A binder for this site on a DUF4232 domain-containing protein from Streptomyces faced a mixed chemical problem. Strands and loops presented aromatic rings and small aliphatic groups beside charged side chains and exposed backbone. Covering nonpolar surface is generally favorable, but a polar group that loses its water needs a new hydrogen-bonding partner.

Target sequence: MNHLLLTVTNTGSKDCVLVDYPALRFGAAQSVPPAVEESKPQAVVTLAPGESGYASVLLFAADGSGFAGYTAKTLDVYFNVKSPSAARPSLPAKGVYVDSSISVSYWQSDMGDALAW

Starting antibody Fv: VH: DVQLQESGPSLVKPSQTLSLTCSVTGDSNGRNFWSWIRKFPGNRLEYMGYVILASSTKYNPSLKSRISITRDTSKNQYYLDLNSVTTEDTATYYCANPDSGYWGQGTLVTVSA VL: DIVLTQSPATLSVTPGNSVSLSCRASQSEGGNFHWYQQKSHESPRLLIKYKSSRASGIPSRFRGRGRGTRFRLSINSVETEDFGMYFCQQIDEDGATFGGGTKLEIK

HC and LC denote the binder's heavy and light variable domains, each numbered sequentially rather than by an antibody scheme. All structures and outcomes here were computed, with no measurement of binding behind them. Each trial was compared with the baseline, the best design up to that point.

Trial 1 combined HC Arg31Trp, HC Ser56Val and LC Gly95Leu. HC Arg31 had lain against target Tyr21 and hydrogen-bonded to its backbone, HC Ser56 had touched target Tyr78, and LC Gly95 had made no stable contact. Predicted affinity decreased. The variant could not be placed reliably on the target, so loss of the arginine's hydrogen bond was only one possible cause.

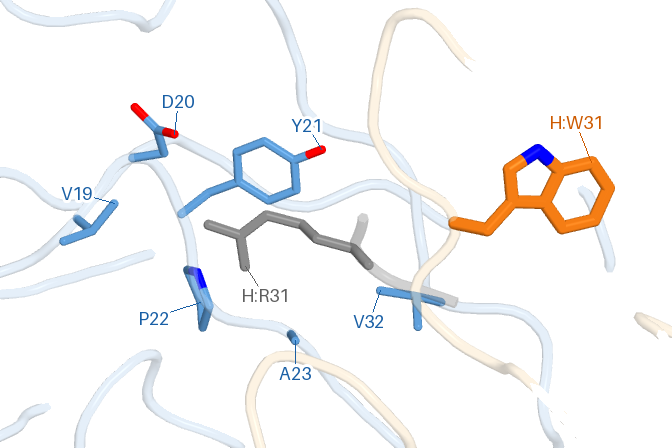
HC Arg31Trp laid onto the earlier pose, with the old side chain gray, the new one orange, and target residues including Asp20 and Tyr21 blue. The close-ups each come from a single predicted structure, whose polar contacts are dashed; the description keeps to bonds found in a majority of the models.

Trial 2 made the single replacement HC Phe33Tyr, at a ring that sat among target Arg25, Gln30, Val32 and Tyr78. The variant was far inferior by the score, and no dependable binding geometry emerged. The added hydroxyl probably found too little room or no polar partner.

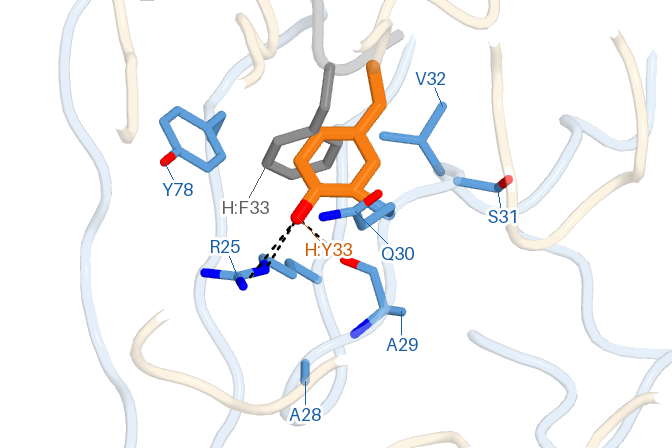
HC Phe33Tyr among target Arg25, Gln30, Val32 and Tyr78.

Trial 3 paired HC Ser56Val with LC Asn32Ile. The serine had touched target Tyr78, while the asparagine had lacked a steady partner. Predicted affinity increased, and both replacements entered the baseline. HC Val56 met target Tyr78 and Pro84, and LC Ile32 covered target Ala28, Ala29 and Tyr70. Elsewhere, HC Asn97 gained a hydrogen bond to the target Gln30 backbone and HC Ser100 one to target Ser31, while HC Tyr50 lost its bond to target Tyr78. Greater nonpolar burial was a plausible reason, although neither replacement could be credited alone.

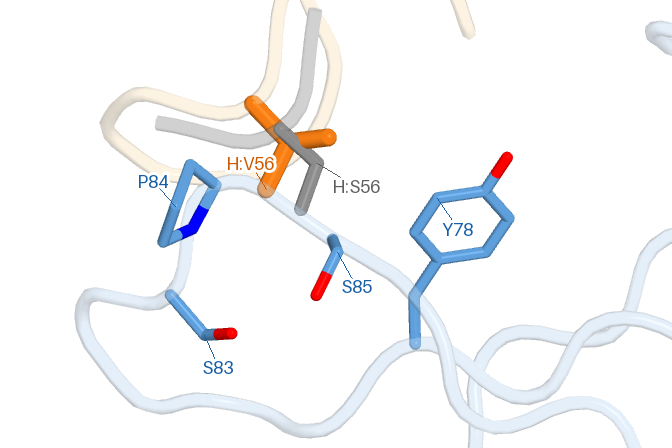
HC Ser56Val beside target Tyr78 and Pro84.

Trial 4 introduced HC Gly30Leu at a position with no lasting target contact. Predicted affinity was essentially unchanged, and the baseline kept its glycine. The leucine also found no partner, which probably explained its neutrality.

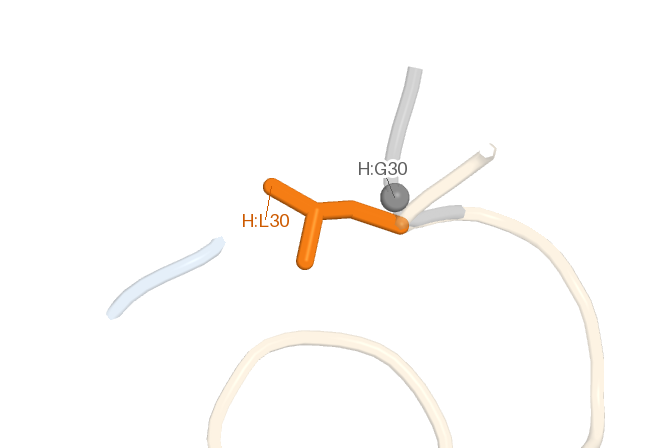
HC Gly30Leu, with no target residue near enough to draw.

In trial 5, HC Ser100Gly accompanied LC Asp92Asn. The serine had hydrogen-bonded to target Ser31, and the aspartate's backbone to target Arg25. The pair was expected to reduce affinity. HC Gly100 made no steady contact, and LC Asn92 only grazed target Arg25 and Ala28. A new bond from HC Tyr47 to target Gln30 apparently did not compensate.

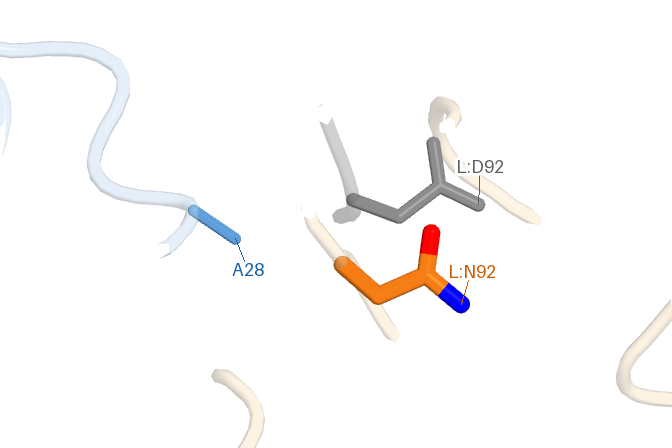
LC Asp92Asn near target Ala28.

Trial 6 brought together HC Arg31Lys, Phe33His and Asn97Pro. In the baseline, the arginine formed a salt bridge with target Asp20 and bonded to the backbone of target Val19 and Tyr21. The phenylalanine occupied its site near target Arg25, and the asparagine bonded to the target Gln30 backbone. Predicted affinity decreased sharply, and the model gave no trustworthy complex. Lysine offered fewer hydrogen-bond donors, histidine less nonpolar surface and proline no donor at all, so any of them might have contributed.

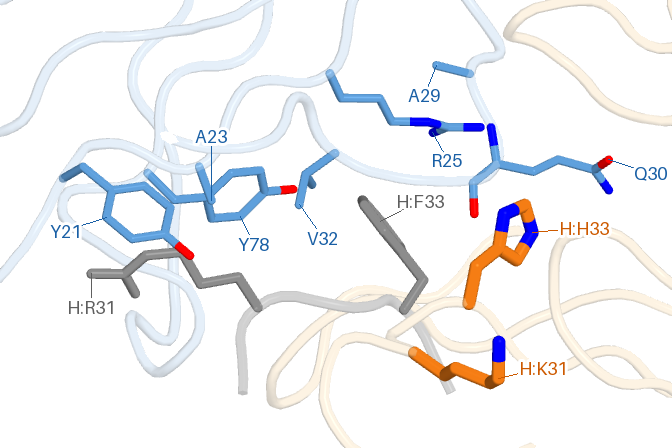
HC Phe33His and Arg31Lys with target Tyr21, Arg25, Gln30 and Tyr78.

Trial 7 tested HC Arg31Ala, HC Val56Tyr and LC Gly95Tyr. The arginine had engaged target Val19 through Tyr21, the valine had met target Tyr78 and Pro84, and the glycine had brushed target Gln30. By the score, the combination was inferior. HC Ala31 scarcely reached target Val32, HC Tyr56 lay against target Tyr78, Ser83 and Ser85, and LC Tyr95 had no stable partner. Removal of the arginine's polar contacts was a likely cost, though it was not isolated.

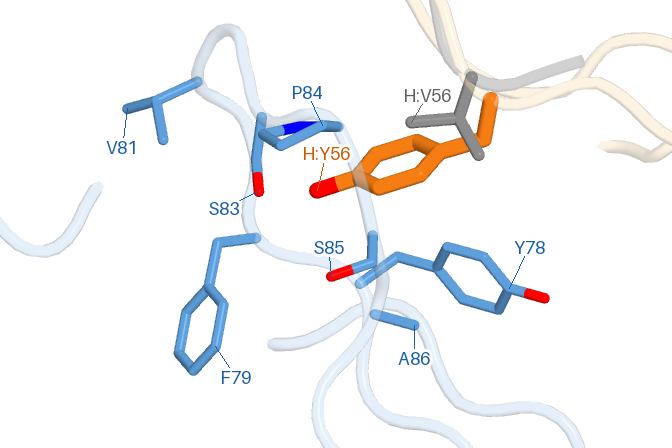
HC Val56Tyr beside target Tyr78, Ser83, Pro84 and Ser85.

Trial 8 made LC Ile32Val and Gly95Gln, where the isoleucine had spanned target Ala28, Ala29 and Tyr70 and the glycine had lightly touched target Gln30. Predicted affinity decreased. The valine retained only target Ala28, and the glutamine made no steady contact. The shorter side chain at LC position 32 probably covered too little of this patch, although the glutamine might also have mattered.

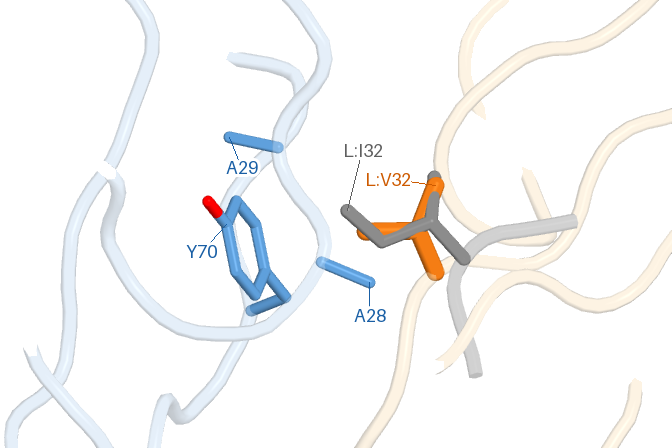
LC Ile32Val with target Ala28, Ala29 and Tyr70.

Trial 9 consisted of HC Asp99Gln. The aspartate had rested on target Gln30 and hydrogen-bonded to target Ser31 and to the backbone of both residues. This replacement was expected to reduce affinity greatly. No reliable pose remained, suggesting that this target loop suited the short acidic side chain better than a longer, neutral one.

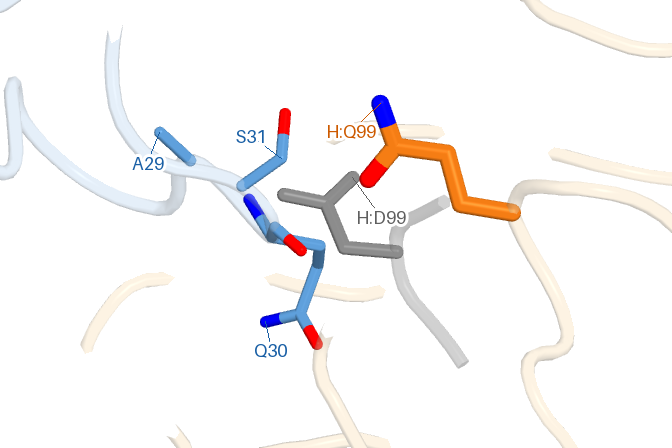
HC Asp99Gln beside target Ala29, Gln30 and Ser31.

Trial 10 joined HC Ser35Thr to LC Ser53Leu. HC Ser35 had just reached target Gln30, while LC Ser53 had touched target Ala68 and bonded to its backbone. The design was inferior by the score. The threonine's contact stayed marginal, and the leucine moved onto target Phe67. The hydrogen bond to target Ala68 disappeared, as did those from HC Asp99 to the target Gln30 backbone and from HC Ser100 to target Ser31. These losses perhaps outweighed the new packing.

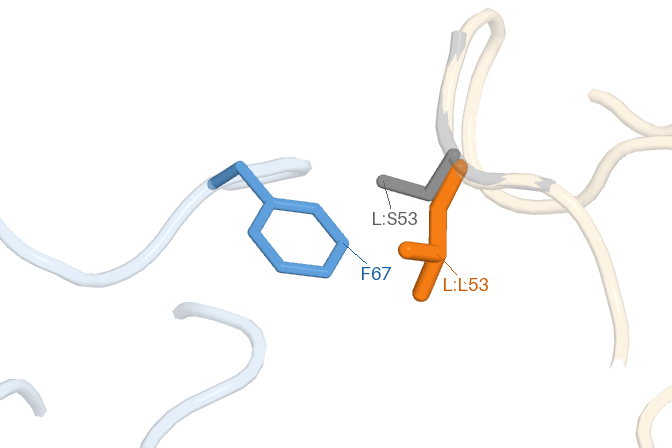
LC Ser53Leu near target Phe67, with the old binder laid onto the new pose.

Trial 11 took HC Ser35Thr alone, again at the fringe of target Gln30. Predicted affinity decreased, so this replacement was unfavorable even without the leucine. Threonine touched the target as faintly as serine had, and HC Ser100 lost its bond to target Ser31. The local contacts offered no clear explanation.

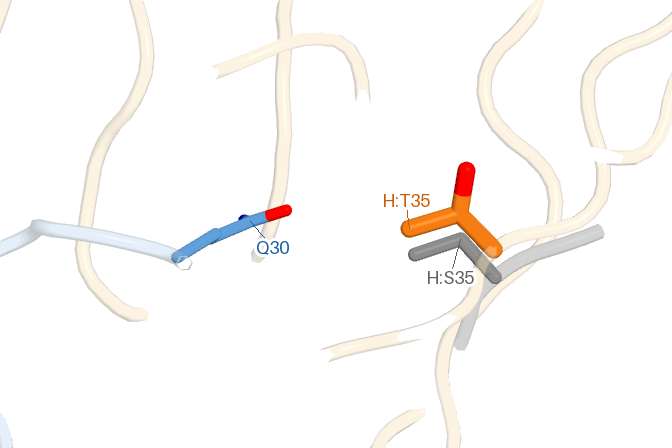
HC Ser35Thr near target Gln30.

Trial 12 combined HC Arg31Leu, LC Ser53Leu and LC Asp92Phe. The original residues had made polar contacts with target Val19 through Tyr21, Ala68 and Arg25, respectively. Together, the replacements were expected to reduce affinity. HC Leu31 lost steady contact, LC Leu53 met target Phe67, and LC Phe92 only skimmed target Ala28. Hydrogen bonds from HC Asn97, Asp99 and Ser100 also vanished. The design seemed to have surrendered polar interactions for little nonpolar burial.

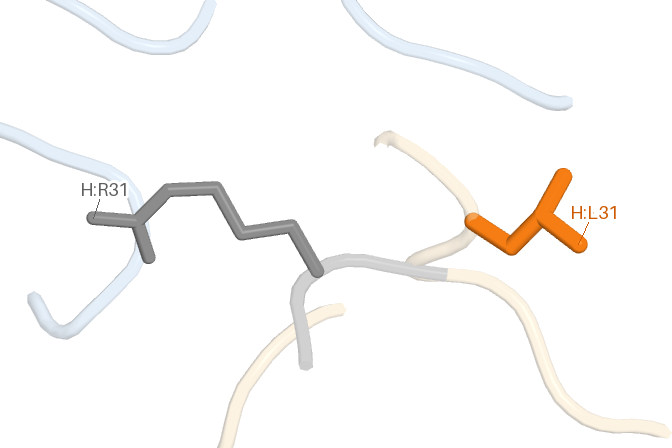
HC Arg31Leu, with the old binder laid onto the new pose and no target residue close enough to show.

Trial 13 introduced HC Ile52Phe, where isoleucine had leaned on target Tyr78. Predicted affinity increased greatly, and the replacement joined the baseline. The ring reached both Val32 and Tyr78 of the target, probably filling the space between them more fully. HC Phe33 also gained contact with target Ser31. The bond from HC Ser100 to that serine was lost, which argued against blaming earlier declines on that bond alone.

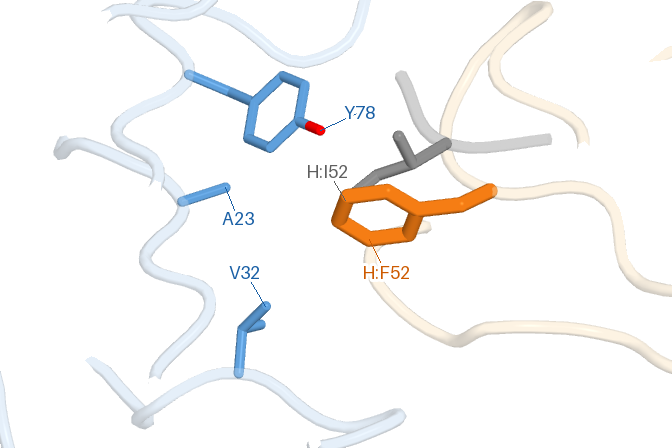
HC Ile52Phe with target Ala23, Val32 and Tyr78.

In trial 14, HC Phe52Tyr came with HC Asp99Val. The phenylalanine had bridged target Val32 and Tyr78, and the aspartate had bonded to the target Gln30 backbone. The result was markedly inferior by the score. The tyrosine kept only target Val32, and the valine touched target Gln30 without a hydrogen bond. HC Leu53 also left target Tyr78, while HC Arg31 shifted from target Tyr21 to Val32 and Pro34. Poorer aromatic packing, the missing carboxylate or both could have been responsible.

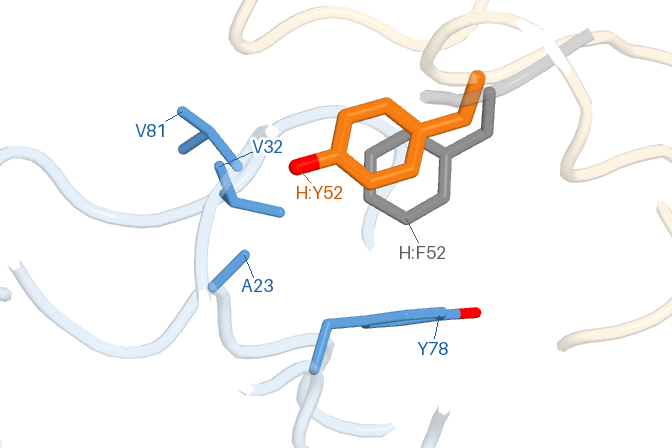
HC Phe52Tyr among target Ala23, Val32, Tyr78 and Val81.

Trial 15 tested HC Phe33Met, Tyr50Trp and Asp99Glu. The phenylalanine had contacted target Arg25, Gln30 and Ser31, the tyrosine had hydrogen-bonded to target Arg25, and the aspartate to the target Gln30 backbone. A large decrease in predicted affinity followed. Methionine touched target Arg25, Ala29 and Gln30, and tryptophan lay on target Arg25 without bonding to it. Glutamate bonded to target Gln30 and Ser31, but HC Asn97 lost its bond to that loop. Continued contact apparently could not substitute for the original shapes and polar pairings.

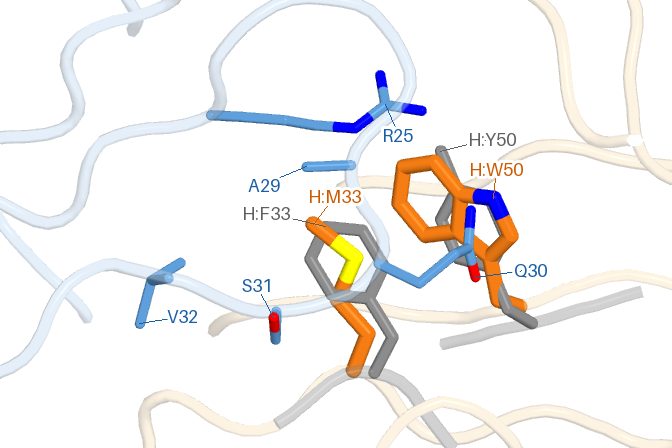
HC Phe33Met and Tyr50Trp with target Arg25, Ala29, Gln30 and Ser31.

Trial 16 made LC Ala96Thr, at a residue in slight contact with target Gln30. The variant was inferior by the score. Threonine formed a hydrogen bond to that glutamine, but HC Asn97 and Asp99 lost theirs to its backbone, and LC Ile32 left target Ala28. Although HC Asp99 gained a bond to target Ser31, the rearrangement seemed to cost more than it supplied.

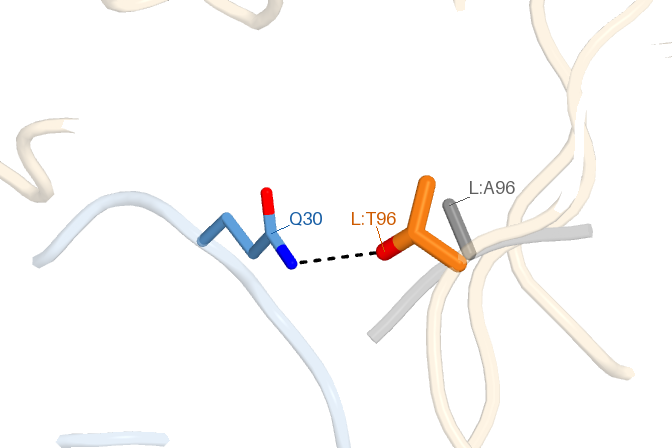
LC Ala96Thr beside target Gln30.

Trial 17 combined HC Phe33Arg, Tyr50His and Phe52Trp. Between them, the original rings had engaged target Arg25, Gln30, Ser31, Val32 and Tyr78. The set was expected to reduce affinity severely, and its placement on the target was uncertain. A positive charge near target Arg25, a lost hydroxyl and crowding by tryptophan were all possible causes.

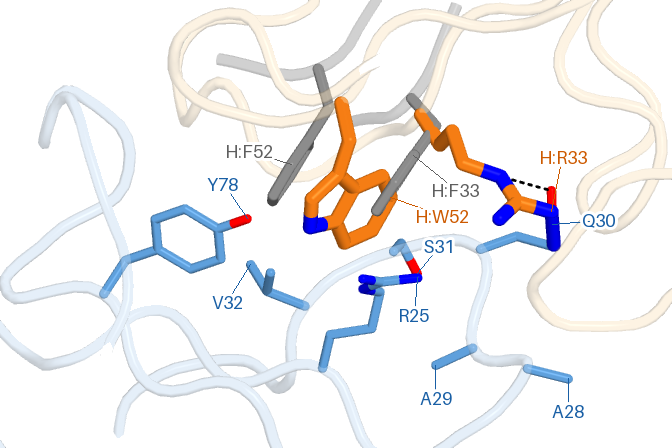
HC Phe52Trp and Phe33Arg with target Arg25, Gln30, Val32 and Tyr78.

Trial 18 introduced HC Gly30Leu, Ala54Val and Pro98Leu. The glycine had lacked a steady partner, the alanine had touched target Lys82, and the proline had grazed target Gln30. The combination was expected to enhance affinity and became the baseline. HC Leu30 now reached target Val81, HC Val54 contacted target Val81 and Lys82 and made a backbone-to-backbone hydrogen bond with the former, and HC Leu98 rested on target Gln30. HC Arg31 moved from target Tyr21 to Val32 and Pro34, and HC Asp99 lost its bond to the target Gln30 backbone. Broader packing probably explained the gain. Since HC Gly30Leu had been neutral in trial 4, any benefit from it presumably depended on the other replacements.

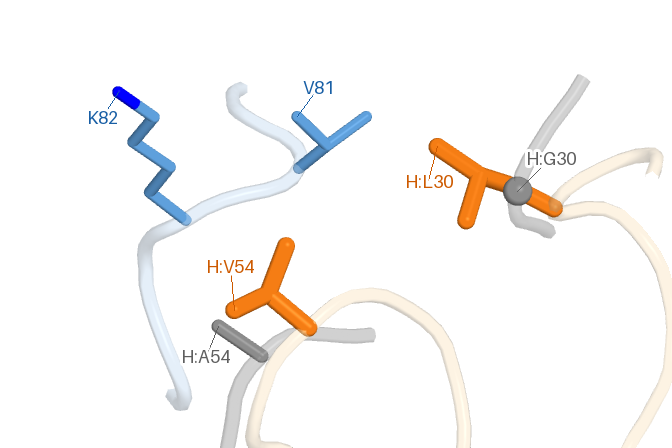
HC Ala54Val and Gly30Leu beside target Val81 and Lys82.

The design from trial 18 was the best overall, far superior to the start by the score and with a confidently predicted interface. It carried HC Gly30Leu, Ile52Phe, Ala54Val, Ser56Val and Pro98Leu, together with LC Asn32Ile.

Final sequence: VH: DVQLQESGPSLVKPSQTLSLTCSVTGDSNLRNFWSWIRKFPGNRLEYMGYVFLVSVTKYNPSLKSRISITRDTSKNQYYLDLNSVTTEDTATYYCANLDSGYWGQGTLVTVSA VL: DIVLTQSPATLSVTPGNSVSLSCRASQSEGGIFHWYQQKSHESPRLLIKYKSSRASGIPSRFRGRGRGTRFRLSINSVETEDFGMYFCQQIDEDGATFGGGTKLEIK

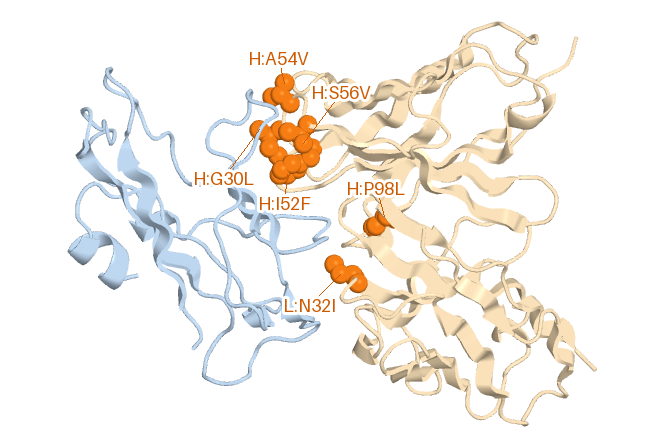
The whole final complex, with the target pale blue, the binder pale orange and side chains that differ from the start as orange spheres.

The predictions favored an aromatic core, with HC Phe33 against target Arg25, Gln30 and Ser31, HC Phe52 across target Val32 and Tyr78, and HC Tyr50 hydrogen-bonded to target Arg25. Around it they favored aliphatic side chains, which earned their places in groups: HC Leu30, Val54 and Val56 along the target loop from Val81 to Pro84, HC Leu98 on target Gln30, and LC Ile32 between target Ala28 and Tyr70. Target Gln30 and Ser31 were best served by the short polar residues HC Asn97 and Asp99. HC Arg31 also appeared worth keeping as a partner for target backbone, although it was never replaced alone.

The predictions disfavored a hydroxyl on HC Phe33, glutamine at HC position 99, and threonine in place of HC Ser35 or LC Ala96 beside target Gln30. Combinations that enlarged LC Gly95 or replaced LC Ser53 or Asp92 also fared poorly. Overall, the models favored extending nonpolar coverage while preserving polar partners for the target loop around Gln30.